The starting design was a 66-residue helical minibinder, modelled with its first helix lying across a largely hydrophobic patch on a bacterial DUF4143 domain-containing protein.

Target: MENIAKITMVFNSLPGQLARENKKFVYQLVRNGARAKEYEDAIQWLIGSGLVYQVKRITKPGIPLTAYDDLSAFKLFSLDVGLLRRMLRLSSFAYAEGNRLFTEFKGAITENYILQSLVTQFKDIPYYWSSGNTAELDFIVQYKNEIIPIEVKYDENVKSRSLTIYNQKYQPKIRIRYSLKNLQFKDGLLNIPHFMSDYTTDLIKKLL

Starting binder: MRHLTPEERKLQKKYSLLIKIMLYQAGLSEDEIQQAVQEFEDSGDPSYEAAERIIDRYIEEYRRRQ

Structure prediction before any mutation:
């Protein structure tokens, strides 16, 4: 049974969820004192409707990725960045915080944009990767028999400690960085400018 | 009114839910929300743009009455 009040509360929490650095979904941002049992059905309605994407955590890459997911940790993203921006403009928190929320949301909007692009190109919804509290990558995708780590950078600083850590541990054939820099492939790192994200699988195909 | 494909029906259900969420958040009554959803479904246009136009119009009209 649909509960519009709970569904609306989860949906309206997305700007706040995505403004945080790690973006792991937390029930406290839906309502102070909230528990998973109260909102899990509302979350499933949103996922099933297609208004949000659930990006689940994995701790190590393996095929199939579903064998390695962590069911207790996930992020929720909006269907698209236009909807996320609309939610931001309607939030009283966003109006009160002005420049600070705009700055914090630039990364979230960029990640949501990349996610939208990836879901049209890959068989499964991407996962995210984390190694305890030390490293986290925005997305993990599978292309044929390859597991490809992805990080999204939204500013001029393109350094990524997490991609370096992942590369040292798992030695993927390709690792992807979306950034403001021009298209380049060097030493296993495929840098893709954000506006070329819809060509990701085409670019991977040419390199494998 | 044309028949919707199965994929278009999925879009219609998706954006009908979006209409409910957005209008509920704005404070519209259950009757007003149901009216907006019915208008969207009757239009035969399951697009996000069609839903957005309805959401915007209903919110604007509601705010004028405040």
């Amino acid at each position: 049974m649909e509960n519009i009040a709970k569904i609306t509360m989860v949906f309206n929490s997305l700007p706040g969820q995505l403004a945080r650095e790690n973006k792991k979904f937390v029930y406290q941002l839906v309502r102070n004192g909230a528990r998973a049992k109260e909102y899990e059905d509302a979350i499933q309605w949103l996922i099933g409707s297609g208004l949000v994407y659930q990006v689940k955590r994995i701790t190590k890459p393996g095929i199939p990725l579903t064998a390695y997911d962590d069911l207790s940790a996930f992020k929720l993203f909006s269907l698209d960045v236009g909807l996320l921006r609309r939610m931001l403009r309607l939030s009283s928190f966003a109006y009160a915080e002005g420049n600070r929320l705009f700055t914090e949301f630039k990364g979230a909007i960029t990640e949501n944009y990349i996610l939208q692009s990836l879901v049209t190109q890959f068989k499964d919804i991407p996962y995210y990767w984390s190694s305890g509290n030390t490293a986290e990558l925005d997305f993990i995708v599978q292309y044929k028999n390859e597991i490809i780590p992805i990080e999204v950078k939204y500013d001029e600083n393109v350094k990524s400690r997490s991609l370096t850590i992942y590369n040292q541990k798992y030695q993927p054939k390709i690792r992807i960085r979306y950034s403001l820099k021009n298209l380049q492939f060097k030493d296993g790192l495929l840098n893709i400018p954000h506006f070329m994200s819809d060509y990701t699988t085409d670019l991977i195909k040419k390199l494998l | 009114m044309r028949h919707l494909t199965p994929e278009e029906r999925k879009l219609q259900k998706k954006y009908s839910l979006l209409i409910k969420i957005m209008l509920y958040q704005a404070g519209l009554s259950e009757d007003e929300i149901q009216q907006a959803v019915q208008e969207f479904e009757d239009s035969g246009d399951p697009s996000y743009e069609a839903a957005e136009r309805i959401i915007d119009r209903y919110i604007e009209e509601y705010r004028r009455r405040q």

The binder's Leu17, Leu18 and Ile21 covered a surface around target Phe11 and Leu51, flanked by binder Lys14 and Tyr24. From its third helix, Glu52 and Asp56 formed salt bridges with target Arg86. All structures and binding effects described here were computed and would need checking by experiment. Each round altered the baseline, meaning the best binder so far.

Round 1 put tyrosine in place of Ile33, in the second helix, and was predicted to be helpful. Isoleucine had made no lasting contact, whereas tyrosine grazed target Ile4, perhaps extending the hydrophobic interface at its edge. Tyr33 joined the baseline.

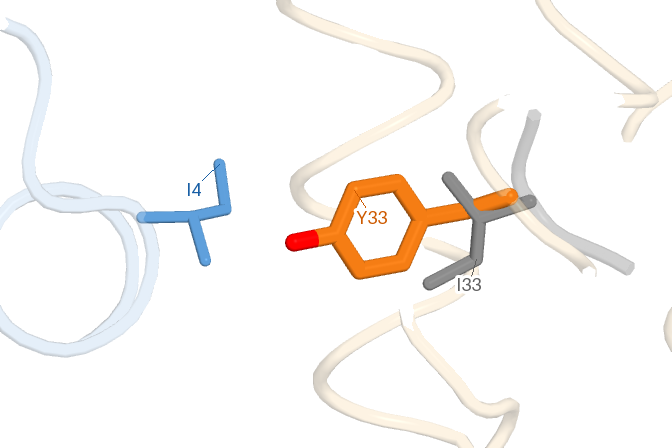
Tyrosine (orange) in place of Ile33 (gray), with target Ile4 (blue). Throughout, dashed lines are the polar contacts of just the one model drawn; only those that persist from model to model count as bonds in the text.

Leucine in place of Met22, in round 2, was predicted to be neutral. Methionine had brushed target Phe11, Leu83, Arg86 and Leu90, and leucine brushed only Phe11 and Arg86. Such light contacts apparently contributed little, and methionine stayed.

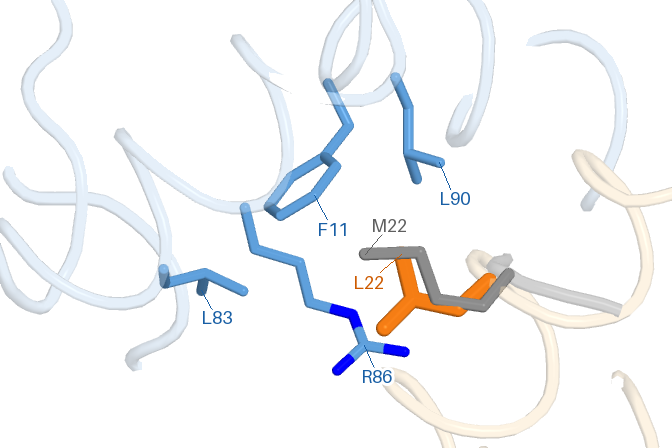
Leucine in place of Met22, with target Phe11, Leu83, Arg86 and Leu90.

In round 3, tyrosine in place of Ile21 was expected to hurt badly. Isoleucine had nestled against target Ile7, Thr8 and Phe11, but with tyrosine the binder could not be placed reliably. The space was probably too tight for a large ring with a polar tip.

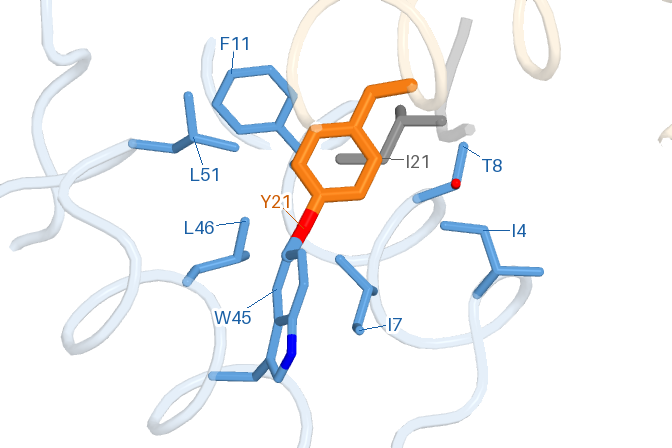
Tyrosine in place of Ile21, near target Ile7, Thr8 and Phe11.

Round 4 combined isoleucine in place of Lys14 with glutamine in place of Ile21, and was predicted to be strongly deleterious. Lysine had lain against target Ser49, Gly50, Leu51 and Leu79, and the variant had no dependable binding arrangement. Burying a polar amide beside target Phe11 could have been costly, although either substitution might have been responsible.

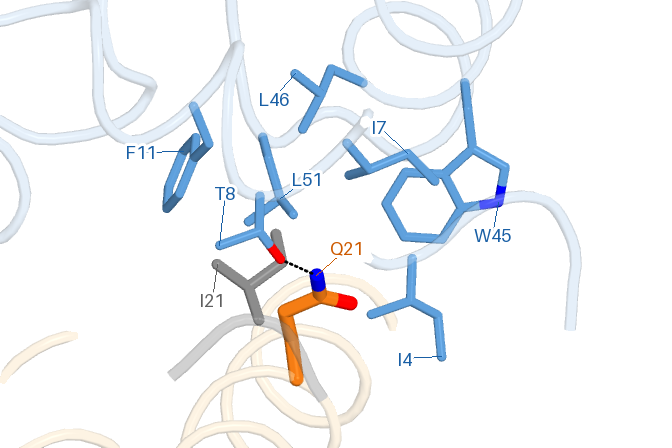
Glutamine in place of Ile21, near target Ile7, Thr8 and Phe11.

Tryptophan in place of Lys14 and phenylalanine in place of Tyr33, paired in round 5, were predicted to be very harmful. Again the modelled complex was too uncertain to interpret. A bulky indole against the target's Gly50 loop seemed a likelier cause than a missing hydroxyl at the periphery, but this round did not separate them.

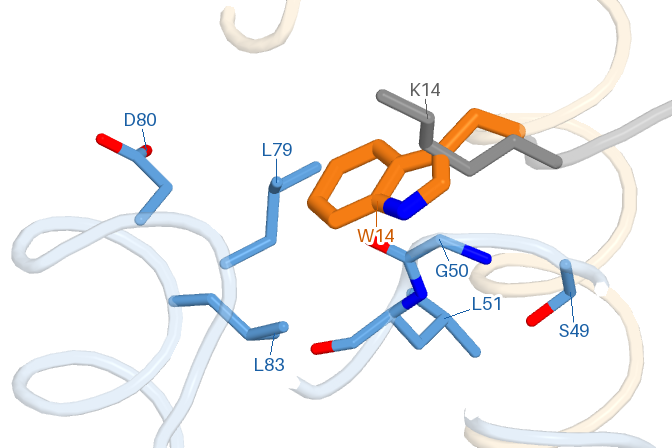
Tryptophan in place of Lys14, near target Ser49, Gly50, Leu51 and Leu79.

Round 6, with phenylalanine in place of Tyr24, was predicted to be harmless. Both rings rested on target Ile4, Ala5 and Thr8, suggesting that the hydroxyl was dispensable. The baseline kept tyrosine.

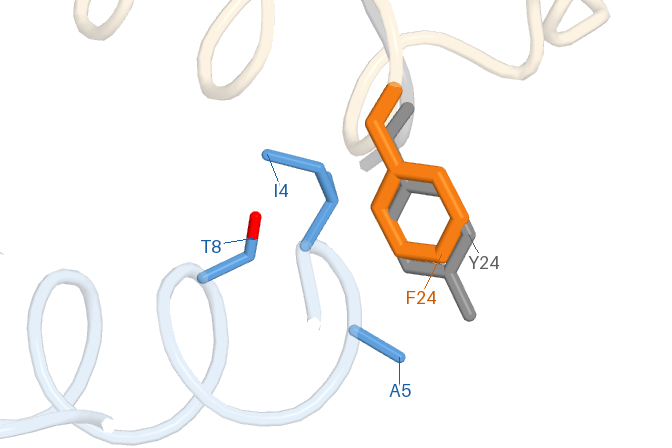
Phenylalanine in place of Tyr24, with target Ile4, Ala5 and Thr8.

In round 7, methionine in place of Leu18 together with leucine in place of Tyr24 was expected to hurt. Position 18 lost target Phe11 while keeping Leu51 and Leu83, and position 24 lost target Ala5. New contacts elsewhere, including binder Gln25 against target Asn12 and Leu90, apparently did not offset the thinner hydrophobic coverage.

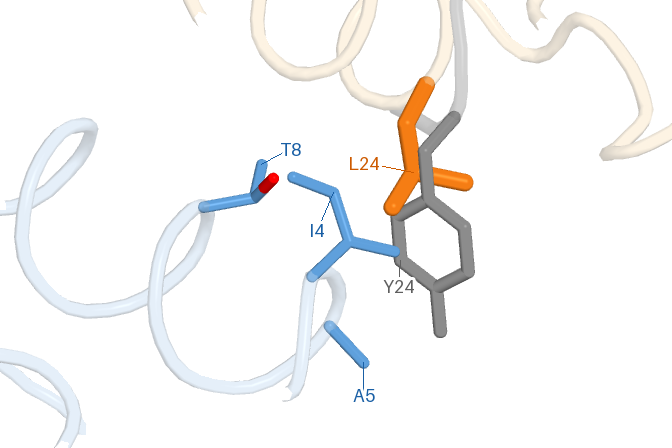
Leucine in place of Tyr24, with target Ile4, Ala5 and Thr8.

Round 8 introduced tryptophan in place of Met22 and asparagine in place of Gln34, a pair predicted to be beneficial. Where methionine had only skimmed the surface, the broad indole settled against target Leu83 and Arg86. Neither residue at position 34 engaged the target, so tryptophan was the more plausible contributor, though it was not tested alone. Both substitutions were carried forward.

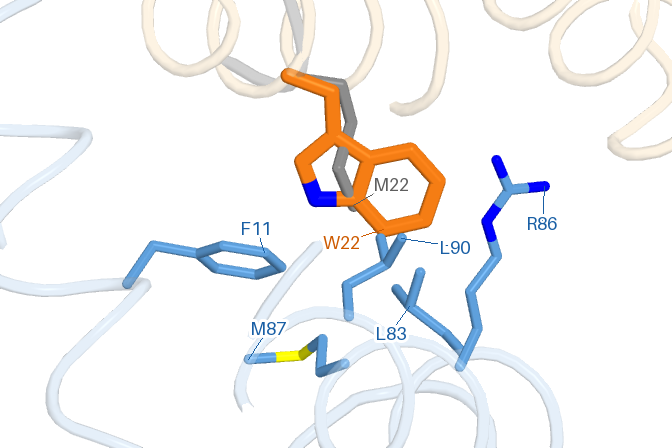
Tryptophan in place of Met22, near target Phe11, Leu83 and Arg86.

Arginine in place of both Glu52 and Asp56, in round 9, was predicted to be deleterious. Both acids had paired with target Arg86. Now binder Arg52 brought a positive charge close to it and binder Arg56 made no steady contact, so attraction had probably given way to repulsion.

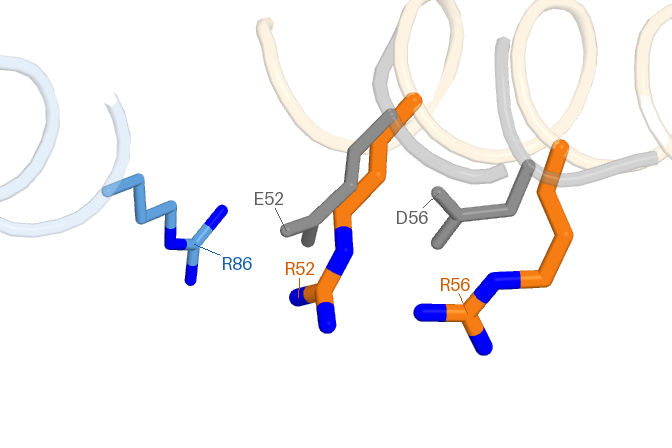
Arginine in place of Glu52 and Asp56, with target Arg86.

Round 10 placed histidine in place of Lys14 and valine in place of Leu17, and was expected to hurt greatly. Histidine hydrogen-bonded to the backbone of target Ser49 but lost Leu51, while the shorter valine kept target Leu51 and exchanged Ile7 and Ser49 for Trp45. Binder Lys20 also lost its salt bridge to target Glu2 and its contact with Ile4. These scattered losses may have outweighed the new bond.

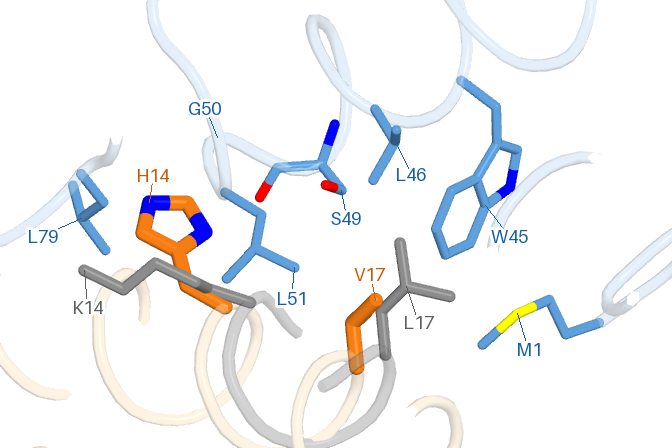
Histidine in place of Lys14 and valine in place of Leu17, near target Trp45, Ser49 and Leu51.

In round 11, valine in place of Lys14 with asparagine in place of Tyr33 was predicted to be severely harmful. Valine still met target Gly50, Leu51 and Leu79, but asparagine gave up the ring's contact with target Ile4. Binder Leu17, Leu18 and Lys20 lost target Ile7, Leu51 and Glu2, respectively, hinting that one or both substitutions had shifted the first helix.

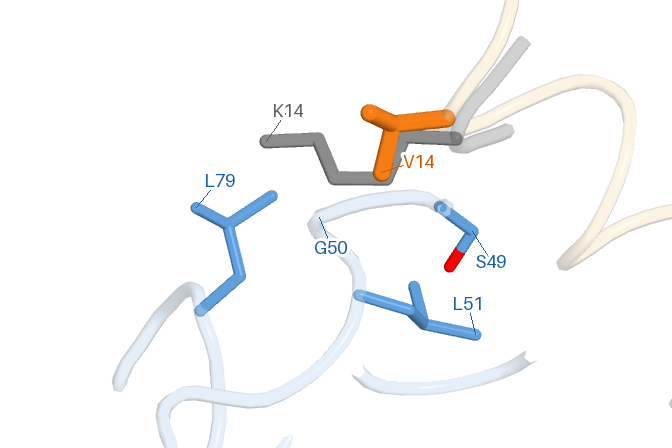
Valine in place of Lys14, with target Ser49, Gly50, Leu51 and Leu79.

Lysine in place of Tyr15, in round 12, was predicted to be strongly deleterious. Tyrosine had only grazed target Asp80, and lysine made no lasting contact. So small a difference did not explain the result, though the ring might have supported the binder's own fold.

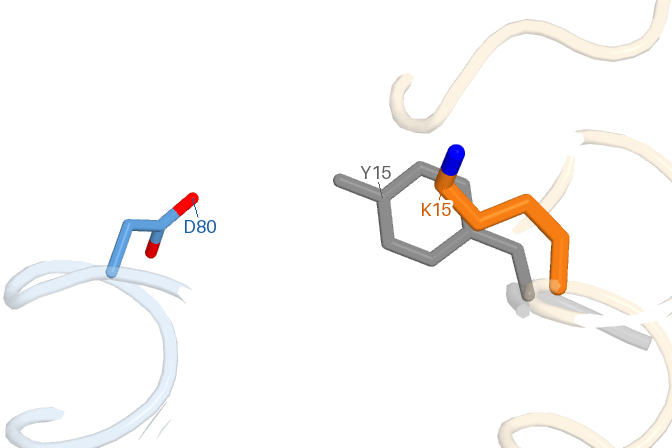
Lysine in place of Tyr15, with target Asp80.

Round 13 put arginine in place of Lys14 and was expected to help. Arginine preserved lysine's contacts with target Gly50, Leu51 and Leu79, and also lay against Ser49 and hydrogen-bonded to its backbone. Its long stem and guanidinium tip plausibly supplied packing and hydrogen bonding together. Arg14 entered the baseline.

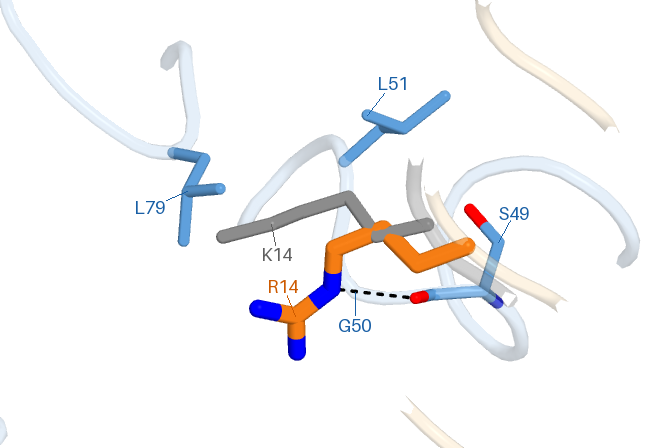
Arginine in place of Lys14, with target Ser49, Gly50, Leu51 and Leu79.

Valine in place of Ile21 and leucine in place of Asp56, in round 14, were predicted to be harmful. Valine, a carbon smaller, kept target Thr8 and Phe11 but no longer reached Ile7, and leucine forfeited the salt bridge to target Arg86. Either loss could have mattered, despite a new hydrogen bond from binder Gln25 to target Asn12.

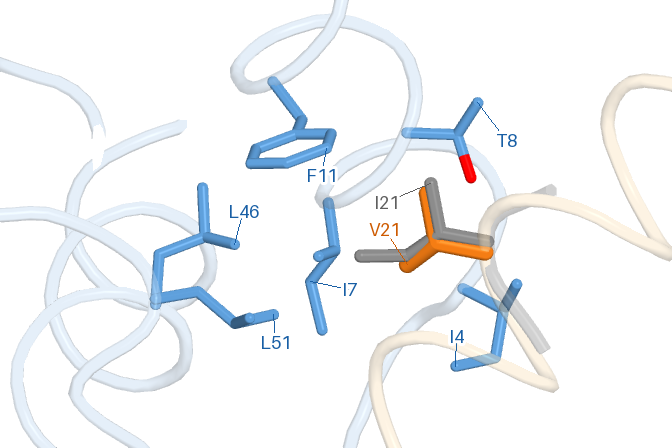
Valine in place of Ile21, near target Ile7, Thr8 and Phe11.

In round 15, phenylalanine in place of Leu18 was expected to hurt. The ring retained target Phe11 but traded Leu51 for Leu83 and Arg86. Binder Arg14 rearranged its hydrogen bonds and stopped packing against target Ser49 and Leu79, suggesting that the extra bulk had disturbed the neighbouring fit.

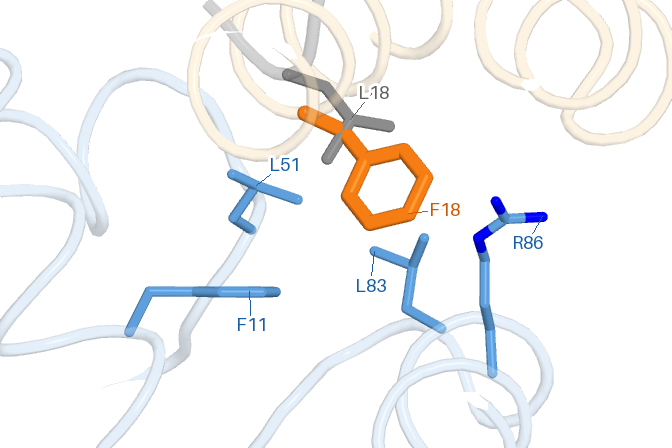
Phenylalanine in place of Leu18, with target Phe11, Leu51, Leu83 and Arg86.

Round 16 tested phenylalanine in place of Tyr33 alone, and it was predicted to be neutral. Either ring lay against target Ile4, and tyrosine was retained. Although the baseline had since changed, this pointed to binder Trp14 as the problem in round 5.

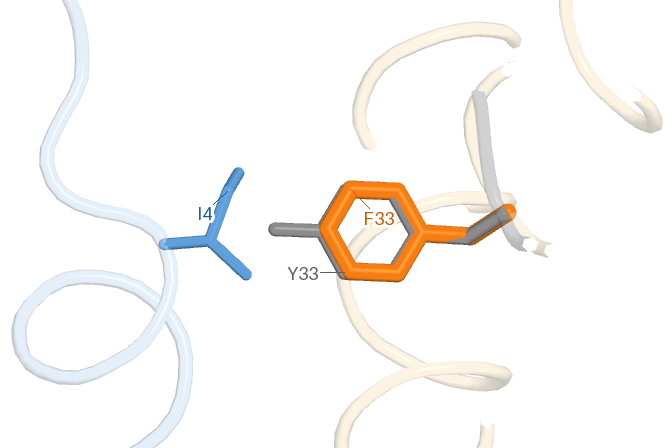
Phenylalanine in place of Tyr33, with target Ile4.

Phenylalanine in place of Glu52, in round 17, was predicted to be harmless. The salt bridges from binder positions 52 and 56 both disappeared, but the ring rested on target Leu83 and Arg86, and binder Trp22 reached target Met87. Added packing seemingly balanced the lost charge pairing. Glutamate stayed.

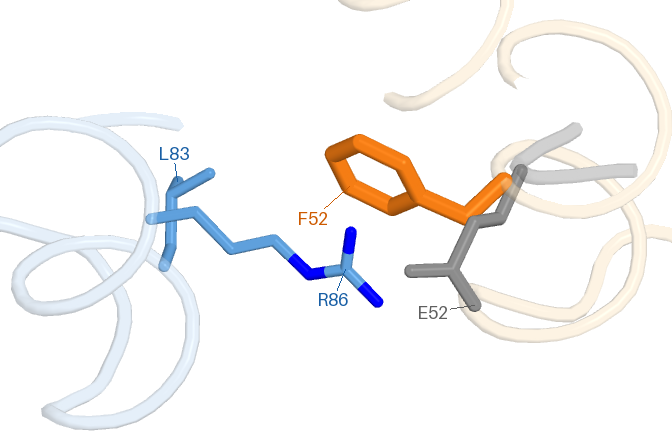
Phenylalanine in place of Glu52, with target Leu83 and Arg86.

In round 18, methionine in place of Tyr48 was predicted to be neutral. Both side chains reached target Leu83 from the third helix, so this contact did not appear to require a ring. The baseline was unchanged.

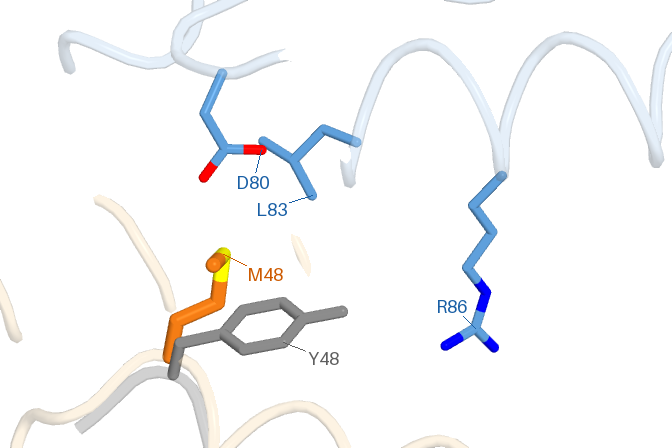
Methionine in place of Tyr48, with target Asp80, Leu83 and Arg86.

The best design overall came from round 13 and carried Arg14, Trp22, Tyr33 and Asn34. Together these substitutions were predicted to be highly beneficial relative to the start, and the interface was modelled with confidence.

Final binder: MRHLTPEERKLQKRYSLLIKIWLYQAGLSEDEYNQAVQEFEDSGDPSYEAAERIIDRYIEEYRRRQ

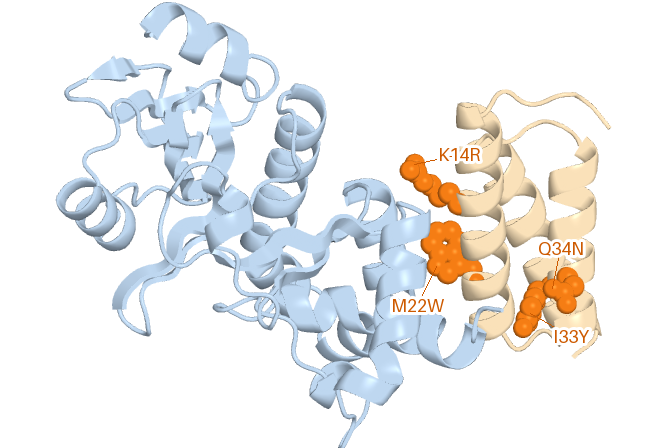
The final complex, with the target pale blue, the binder pale orange and the substituted side chains as orange spheres.

For this target, the predictions favored a helix with closely fitted aliphatic side chains at its centre: Ile21 against target Ile7, Thr8 and Phe11, Leu18 against target Phe11 and Leu51, and Leu17 also against Leu51. Around these they favored aromatic rings, with tyrosine or phenylalanine at binder positions 24 and 33 near target Ile4, and probably tryptophan at position 22 over target Phe11, Leu83 and Arg86. Arginine did best at position 14, packing along the target's Gly50 loop while bonding to the Ser49 backbone. At the margins, binder Lys20 paired with target Glu2, and position 48 accepted tyrosine or methionine. Target Arg86 was served about equally by acids at binder positions 52 and 56 or by packing from phenylalanine at 52.

The predictions disfavored the aromatic rings tried at binder positions 18 and 21, lysine at 15, and paired arginines facing target Arg86. With less certainty, because the substitutions came in pairs, they also argued against smaller or polar residues in the hydrophobic centre and against branched or ring-bearing side chains at position 14.